Engineer: This site on a bacterial DUF4258 domain-containing protein mixes greasy side chains with charged ones and exposed backbone. How does a binder cover the first while satisfying the rest?

The target is: MKLIYRKHAIIRMFERGIRDEDIRWVLSSGEIISDYPNDSPYPSRLILGWVDKNPIHVLTAQAEDDQMIVITAYRPDSKLWESDFKRKRP

The starting antibody Fv, numbered sequentially along each chain, is: VH: QVQLVQSGAEVKKPGASVKVSCKAFGYTDTYFLIHWVRQAPGQGLEWVGWISFYRDETRYAQKFQGRVTMTRDTSISTAYMELSRLRSDDTAVYYCARNGLFNPNVLGSWGQGTMVTVSS VL: DIQMTQSPSSVSASVGDRVTIACQASQYTSQTLNWYQQRPGKAPQLLIYATSNLQSGVPSRFSGSGSGTDFTLTINSLQPEDFATYYCQQKYNGRVTFGGGTKLEIK

Predicted starting complex, target first:
């Protein structure tokens, strides 16, 4: 599987200390928590994973049969997300 | 295309151990999980656990904690599941399965299954 | 761990019938649900992912729906190849759980 990182994702990962290997771990071991079938140019999905008990969200889209675009990645804010980091707080 | 090929059928006595292998063909990176799922004759599917090829990390179903060990050898693209202290109710077909290529929530590709029979 | 309850455990139907299979999770997980088909003597195959999306190559007579803890699989106009056992599945907190299965038999 080839990963294509958007410039925004690279900047966000650098700012938050999220490594390529953390992304690859989330994409293999994580859980899809939101699906965005109407996103353009490709449908996207939000994936939750955990690195050293810290949650990471990765927004991805499938571009080609063997290519995945990493649109953005971030460490979700506990003030904005429920304790499972799967649903936003009201 | 990605294929998972498992080792052959095993017959074991109670108290023994069994080690089943699962070789991945047609895929060249290590960024996937191999799940193990068993099915006793006439019964449903039961998840045993998974191993990550990338991190050599495992997760086991609570029922199997302490009796199962999953390992991998990335140089030959092979995952292993070892189940110890076998008893007759461990008789089942044991499947390996890979997570979906772009969906970590699903078991997208399945091996052919390995029959393990535990009898006196 | 999440427990998945499927109902009915078996159903007899004729070619051309419409069949609905239910799956209920033991607690709300906010997760979508996946469905697998297993023909006798074969490994399971992914049928539906993310509750309602058909896997590539799956005929349009299959559909999935649901949310929360309650999910359904519907097969419209059964064909001979649809007589199999069906399993629902979720992944939650890194763990996978299958339903007990529903065996669809020819009447």
């Amino acid at each position: 599987m080839k990963l294509i990182y958007r410039k925004h994702a690279i900047i966000r990962m650098f700012e938050r200390g999220i490594r390529d290997e953390d992304i690859r771990w989330v994409l293999s071991s994580g859980e899809i928590i939101s699906d965005y079938p109407n996103d353009s140019p490709y449908p996207s999905r939000l994936i939750l994973g955990w690195v050293d008990k810290n949650p990471i969200h990765v927004l991805t889209a499938q571009a080609e049969d063997d290519q995945m675009i990493v649109i953005t990645a971030y460490r979700p804010d506990s003030k904005l997300w429920e304790s499972d980091f799967k649903r936003k707080r009201p | 295309q990605v294929q998972l090929v498992q080792s052959g059928a095993e017959v074991k006595k109670p108290g023994a151990s069994v080690k089943v292998s699962c070789k991945a063909f047609g895929y060249t990176d290590t960024y996937f999980l191999i799940h193990w799922v068993r099915q006793a004759p006439g019964q449903g599917l039961e998840w045993v656990g998974w191993i990550s090829f990338y991190r050599d990390e495992t997760r086991y179903a609570q029922k199997f904690q302490g009796r199962v060990t999953m390992t991998r050898d990335t140089s030959i693209s092979t995952a292993y599941m070892e189940l110890s202290r076998l008893r007759s109710d461990d008789t089942a077909v044991y499947y390996c399965a890979r997570n979906g290529l772009f969906n970590p929530n699903v078991l997208g590709s399945w091996g052919q299954g390995t029959m393990v029979t535990v009898s006196s | 761990d999440i427990q998945m309850t499927q109902s009915p455990s078996s159903v007899s139907a004729s070619v051309g019938d419409r069949v609905t299979i239910a799956c209920q999770a033991s607690q709300y997980t906010s997760q979508t649900l996946n469905w697998y088909q297993q023909r006798p003597g074969k490994a399971p195959q992914l049928l539906i992912y993310a509750t309602s999306n058909l896997q590539s190559g799956v005929p349009s007579r299959f559909s999935g729906s649901g949310s929360g803890t309650d999910f359904t699989l519907t097969i419209n106009s059964l064909q001979p190849e649809d007589f199999a056992t069906y399993y629902c599945q979720q992944k939650y907190n890194g763990r996978v759980t299958f339903g007990g299965g529903t065996k669809l038999e020819i009447k």

Analyst: Every structure and effect on binding here is computed, not measured.

Engineer: Heavy-chain Phe102 rests against target Met1, Gln62, Asp66 and Met68, and heavy-chain Asn105 hydrogen-bonds to the target's Ile32 backbone. Does editing both to Thr compromise recognition?

Analyst: Yes, predicted recognition is compromised. Thr102 hydrogen-bonds to Gln62 but leaves Met1, and Thr105 loses the backbone bond. Either loss could be responsible. The start remains the working design.

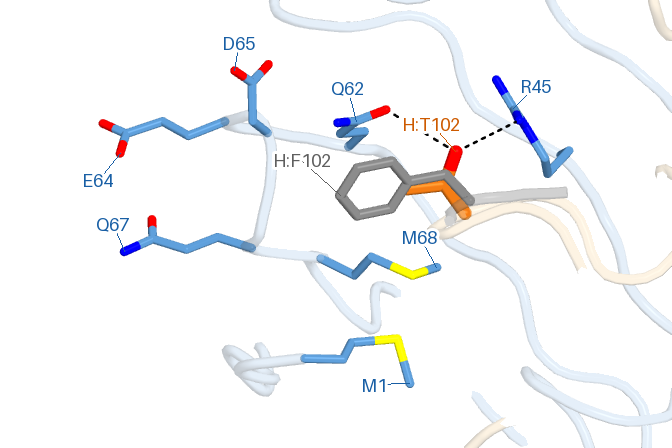
Heavy-chain Phe102 to Thr, old side chain gray and new orange, with target residues including Met1, Gln62 and Met68 in blue. Dashes in these pictures mark polar contacts in a single prediction; the text goes by what most predictions agree on, which may be fewer bonds.

Engineer: Light-chain Ser30 grazes target Arg87, and light-chain Gln31 grazes target Glu31, Ile32 and Ile33. Tell me plainly whether Ser30 to Tyr with Gln31 to Arg helps or harms.

Analyst: Neither, really, in the prediction, so both are dropped. Tyr30 hydrogen-bonds to target Asp84 and leans on Lys86, while Arg31 finds no lasting partner. The added contacts may be too peripheral to matter.

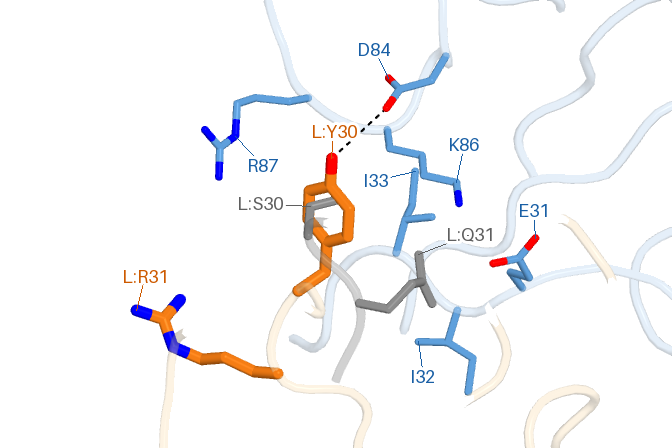
Light-chain Ser30 to Tyr and Gln31 to Arg, near target Ile33, Asp84, Lys86 and Arg87.

Engineer: Light-chain Tyr92 brushes target Glu31 and Lys86. Explain whether Tyr92 to Glu gains or loses affinity.

Analyst: Neither; predicted affinity is conserved, and Tyr stays. The new carboxylate forms a salt bridge with Lys86 but sits near the negative Glu31, so attraction and repulsion probably cancel.

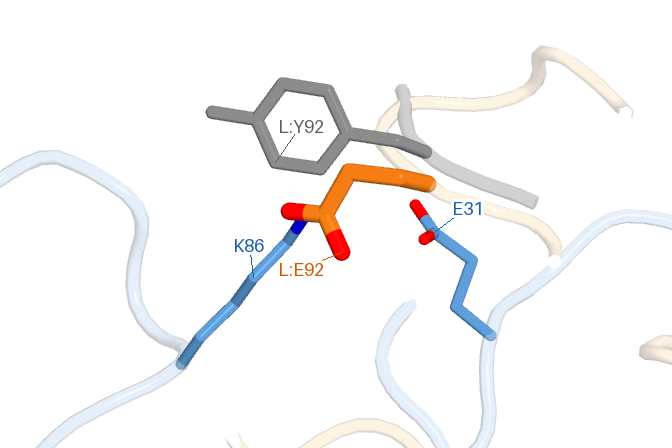
Light-chain Tyr92 to Glu, with target Glu31 and Lys86.

Engineer: Heavy-chain Leu33 lies against target Ser28 and Ser29, and heavy-chain Ser52 against target Trp25. Does Leu33 to Ala with Ser52 to Met enhance binding?

Analyst: No, it greatly reduces predicted binding, and neither is kept. Ala33 hardly reaches Ser28, while Met52 spreads across Trp25 and both serines. Lost leucine packing, methionine crowding the helix, or both may be to blame.

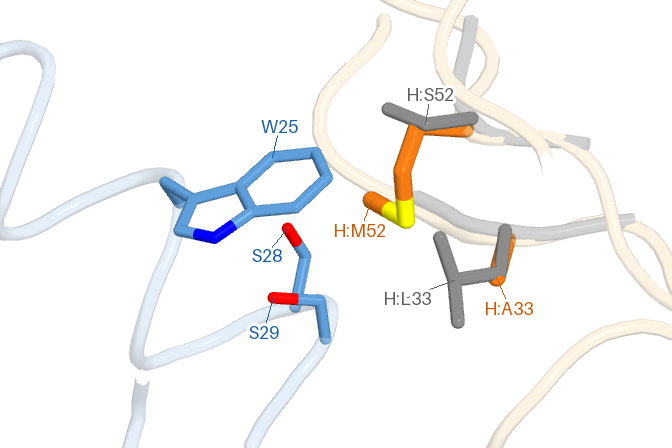
Heavy-chain Leu33 to Ala and Ser52 to Met, with target Trp25, Ser28 and Ser29.

Engineer: Heavy-chain Val106, in CDR-H3, has no stable contact with the target. Does Val106 to Ile compromise recognition?

Analyst: No, modelled recognition improves, and this becomes the working design. Ile106 makes no lasting contact either, but heavy-chain Tyr31, Asn99 and Leu101 now meet target Glu21, Ser28 and Met1, respectively. Heavy-chain Phe102 gives up target Arg45, Gln62 and Asp66. The larger side chain may act indirectly, by reseating the loop.

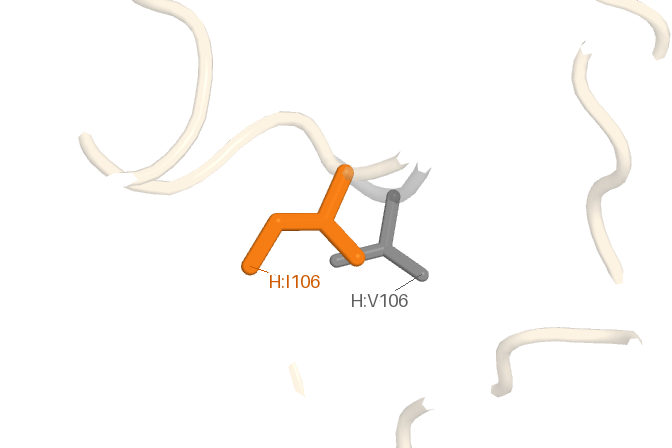
Heavy-chain Val106 to Ile, with no target residue close enough to draw.

Engineer: Heavy-chain Pro104 nestles among target Leu27, Ser28, Gly30, Glu31, Ile32 and Ile47. Does Pro104 to Leu help or harm?

Analyst: It harms predicted binding severely, so Pro stays. The binder can no longer be placed reliably, leaving no contacts to interpret. Proline's compact ring restricts the backbone, and leucine plausibly spoils both fit and loop shape.

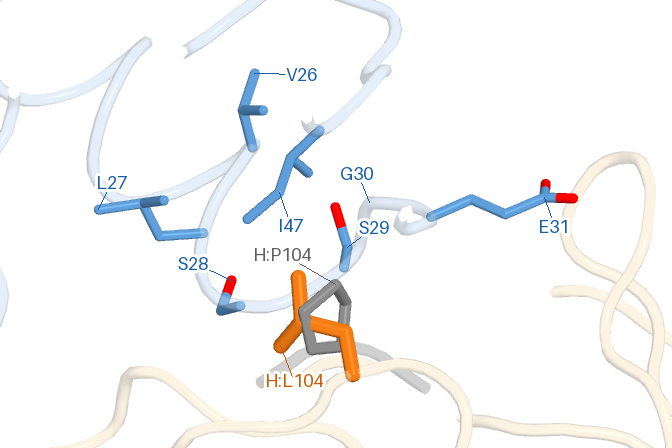
Heavy-chain Pro104 to Leu, with target Leu27, Ser28, Gly30 and Ile47.

Engineer: Heavy-chain Tyr31 lies on target Glu21 and Arg24, while light-chain Gln31 skims target Glu31 through Ile33. Does Tyr31 to Phe with Gln31 to Asn gain or lose affinity?

Analyst: It gains predicted affinity, and both edits join the working design. Phe31 keeps the same partners, and Asn31 has no consistent one. Light-chain Thr32 now meets target Ile32, and heavy-chain Arg55 switches its salt bridge from target Asp22 to Asp52. A small repositioning may explain the gain, but neither edit can be credited alone.

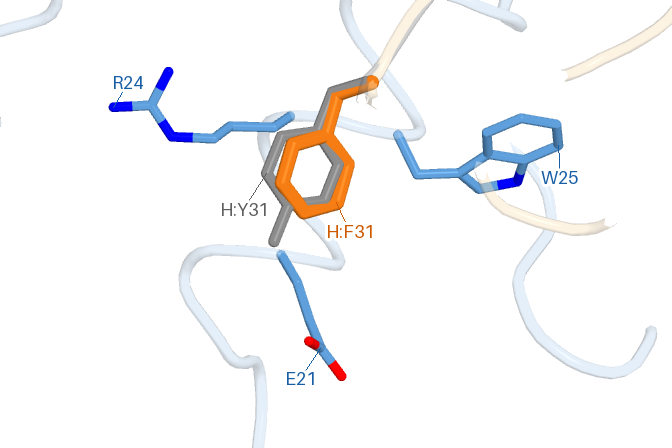
Heavy-chain Tyr31 to Phe, with target Glu21, Arg24 and Trp25.

Engineer: Heavy-chain Pro104 now touches target Leu27, Ser28, Gly30, Ile32 and Ile47. Does Pro104 to Val enhance binding?

Analyst: No, it reduces computed binding and is discarded. Valine stays near Ser28, Gly30 and Ile32 but misses Leu27 and Ile47. Even a similarly sized hydrophobe seems unable to reproduce proline's fit.

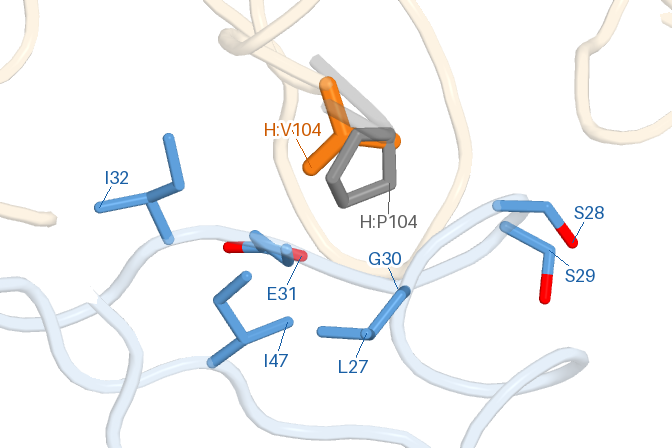
Heavy-chain Pro104 to Val, with target Leu27, Gly30, Ile32 and Ile47.

Engineer: Heavy-chain Phe102 sits against target Met1, Leu3, Leu27 and Met68. Does Phe102 to His compromise recognition?

Analyst: Yes, predicted recognition suffers, so Phe stays. Histidine keeps Met68 but leaves the other three, hydrogen-bonding to target Gln62 and touching Asp66. The polar ring probably suits this greasy patch less well.

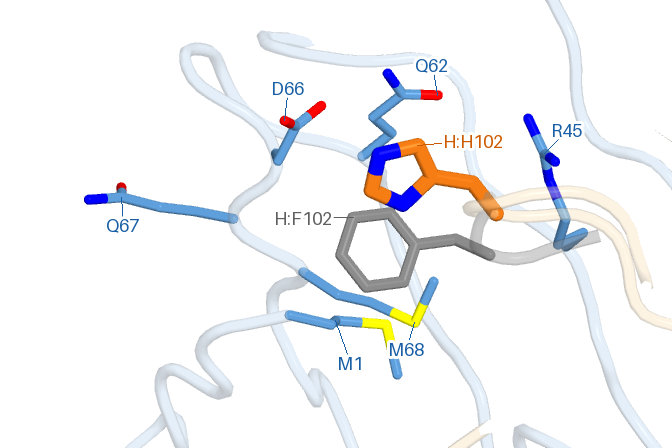
Heavy-chain Phe102 to His, the old binder laid onto the new pose, with target Met1, Gln62, Asp66 and Met68.

Engineer: Light-chain Tyr49, in the framework, just reaches target Arg45 and Gln62. Tell me whether Tyr49 to Phe helps or harms.

Analyst: Neither, really, as modelled, and it is not adopted. Phe49 still grazes Arg45, which suggests the hydroxyl contributes little.

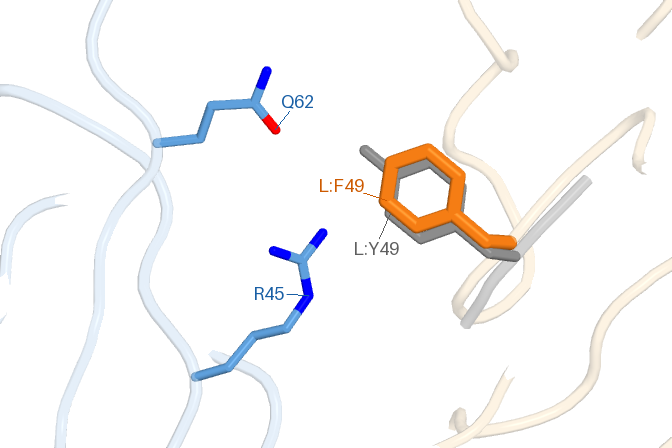
Light-chain Tyr49 to Phe, with target Arg45 and Gln62.

Engineer: Heavy-chain Tyr54 hydrogen-bonds to target Glu21 and leans on Trp25, while heavy-chain Leu101 touches target Met1. Explain whether Tyr54 to Arg with Leu101 to Asp gains or loses affinity.

Analyst: It gains predicted affinity and becomes the working design. Arg54 only skims Glu21, and Asp101 still touches Met1. Heavy-chain Asp29 gains a salt bridge to target Arg24, while heavy-chain Arg55 loses its own to target Asp52. These contacts don't clearly explain the gain or show which edit supplies it.

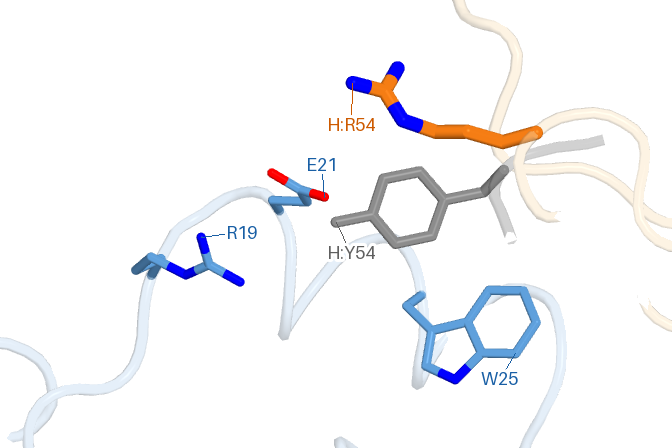
Heavy-chain Tyr54 to Arg, with target Arg19, Glu21 and Trp25.

Engineer: Light-chain Thr32 rests on target Ile32. Does Thr32 to Arg enhance binding?

Analyst: No, it sharply reduces predicted binding, so Thr stays. Arginine keeps Ile32 and adds a salt bridge to target Asp35, but light-chain Ser30 loses target Ile33 and heavy-chain Asp101 loses target Met1. Accommodating its bulk may disturb the wider interface.

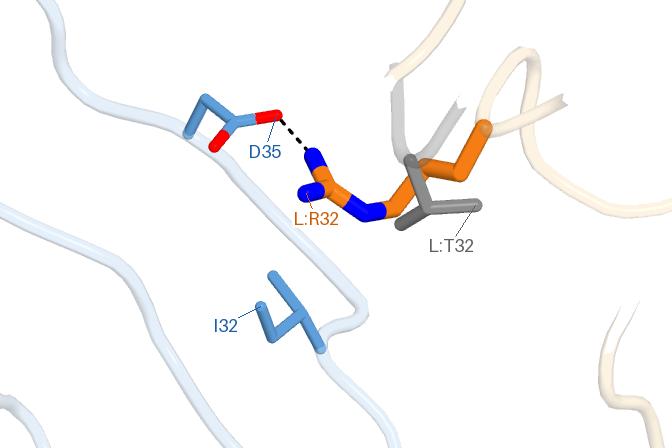
Light-chain Thr32 to Arg, with target Ile32 and Asp35.

Engineer: Heavy-chain Phe102 covers target Met1, Leu3, Leu27 and Met68, and heavy-chain Pro104 meets target Leu27, Ser28, Gly30 and Ile47. Does Phe102 to Tyr with Pro104 to Phe compromise recognition?

Analyst: Yes, modelled recognition is badly compromised, and both are dropped. Tyr102 retains only Met1, and Phe104 only Leu27 and Ser28. Added polarity at one position and bulk at the other may unseat the loop, though their shares are unknown.

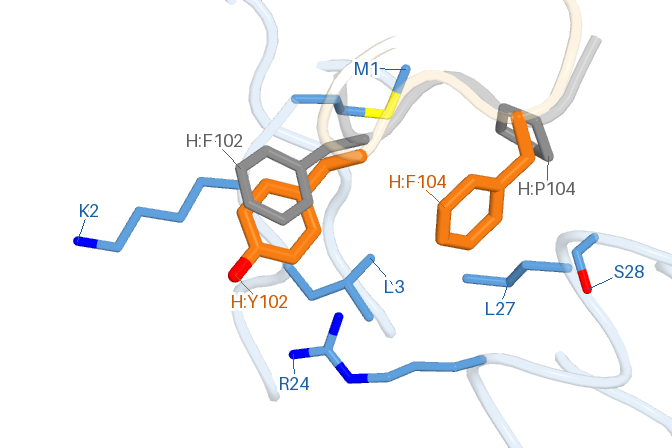
Heavy-chain Phe102 to Tyr and Pro104 to Phe, the old binder laid onto the new pose, with target Met1, Leu3, Leu27 and Ser28.

Engineer: Heavy-chain Ser52 sits against target Trp25. Plainly, does Ser52 to Asn help or harm?

Analyst: It harms predicted binding, so Ser stays. Asparagine still touches Trp25, and the contacts reveal no clear cause. Space beside the indole may simply suit a smaller residue.

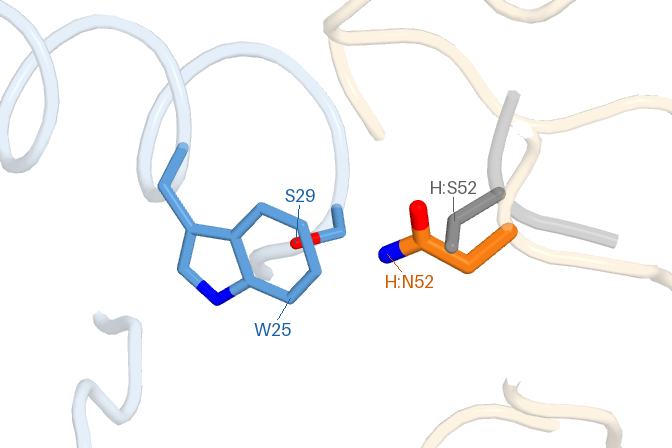
Heavy-chain Ser52 to Asn, with target Trp25 and Ser29.

Engineer: Heavy-chain Phe31 lies on target Glu21 and Arg24, and its backbone hydrogen-bonds to target Ser28. Does reverting Phe31 to Tyr gain or lose affinity?

Analyst: Neither; computed affinity is conserved, and Phe stays. Tyrosine makes the same contacts, so the hydroxyl appears unimportant in this design.

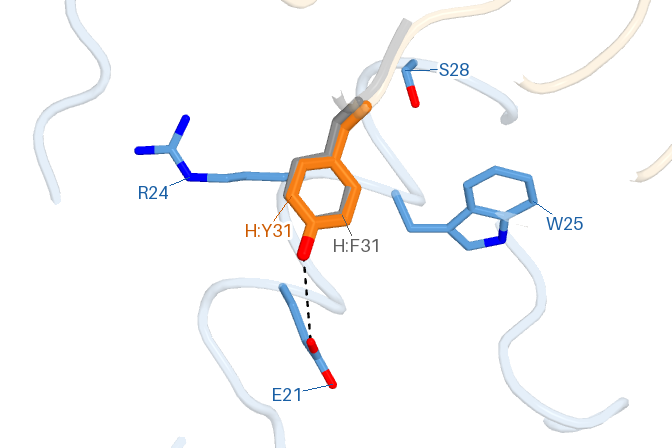
Heavy-chain Phe31 to Tyr, with target Glu21, Arg24 and Ser28.

Engineer: Heavy-chain Ser52 touches target Trp25, and light-chain Asn31 brushes target Asp35. Does Ser52 to Arg with Asn31 to His enhance binding?

Analyst: No, it reduces predicted binding, and neither is kept. Arg52 holds Trp25 and hydrogen-bonds to target Ser29, while His31 skims target Ile33 and Asp35. This again fits a size limit at position 52, although histidine may contribute.

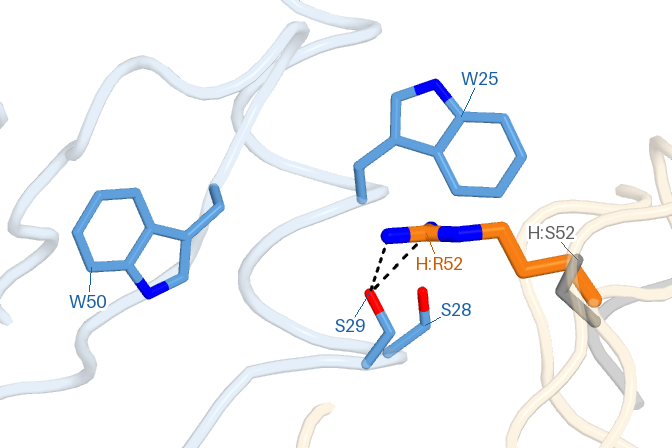
Heavy-chain Ser52 to Arg, with target Trp25, Ser28 and Ser29.

Engineer: Light-chain Tyr49 now hydrogen-bonds to target Gln62. Light-chain Asn93 bonds to target Lys86 and, through its backbone, to target Glu31. Does Tyr49 to His with Asn93 to Thr compromise recognition?

Analyst: No, predicted recognition is essentially unaffected, and the working design stands. His49 bonds to target Arg45 instead, and Thr93 loses Lys86 but keeps the backbone bond. These side-chain hydrogen bonds seem exchangeable or dispensable.

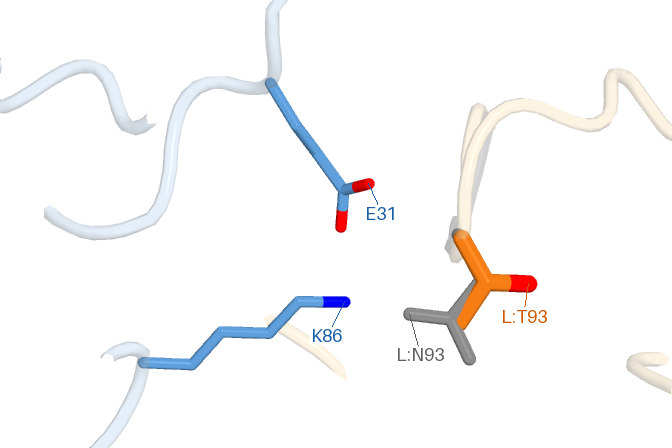
Light-chain Asn93 to Thr, with target Glu31 and Lys86.

Engineer: Which design comes out best overall?

Analyst: The one carrying heavy-chain Tyr31 to Phe, Tyr54 to Arg, Leu101 to Asp and Val106 to Ile, plus light-chain Gln31 to Asn. Its interface is confidently modelled, and its predicted binding is far better than the start's.

Its sequence is: VH: QVQLVQSGAEVKKPGASVKVSCKAFGYTDTFFLIHWVRQAPGQGLEWVGWISFRRDETRYAQKFQGRVTMTRDTSISTAYMELSRLRSDDTAVYYCARNGDFNPNILGSWGQGTMVTVSS VL: DIQMTQSPSSVSASVGDRVTIACQASQYTSNTLNWYQQRPGKAPQLLIYATSNLQSGVPSRFSGSGSGTDFTLTINSLQPEDFATYYCQQKYNGRVTFGGGTKLEIK

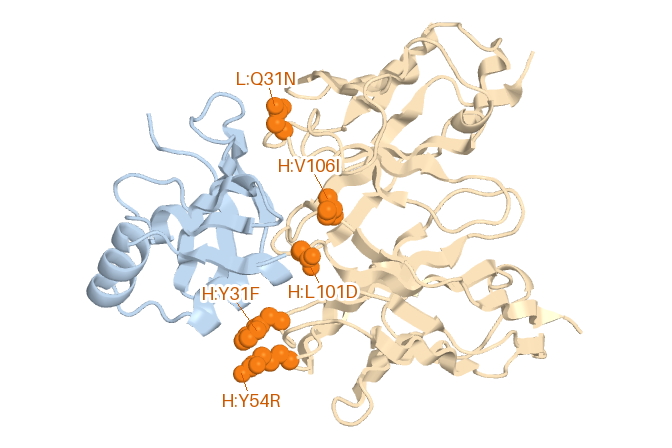
The whole final complex, target pale blue and binder pale orange, with side chains that differ from the start as orange spheres.

Engineer: So what does this target want from a binder?

Analyst: The predictions favor a nonpolar ring at heavy-chain 102, over target Met1, Leu3, Leu27 and Met68, and proline at heavy-chain 104, against target Leu27, Gly30 and Ile47. Heavy-chain Ile106 seems to support that loop indirectly. They also favor small residues at heavy-chain 52, beside target Trp25, and light-chain 32, beside target Ile32.

Heavy-chain Leu33 on the target helix and Asn105 on the target's Ile32 backbone look worth keeping, though neither is edited alone. Heavy-chain 31 accepts Phe or Tyr, and light-chain 49, 92 and 93 appear tolerant. Avoid polarity at 102, replacing the proline, and enlarging the small contact residues, even when doing so offers a new hydrogen bond or salt bridge.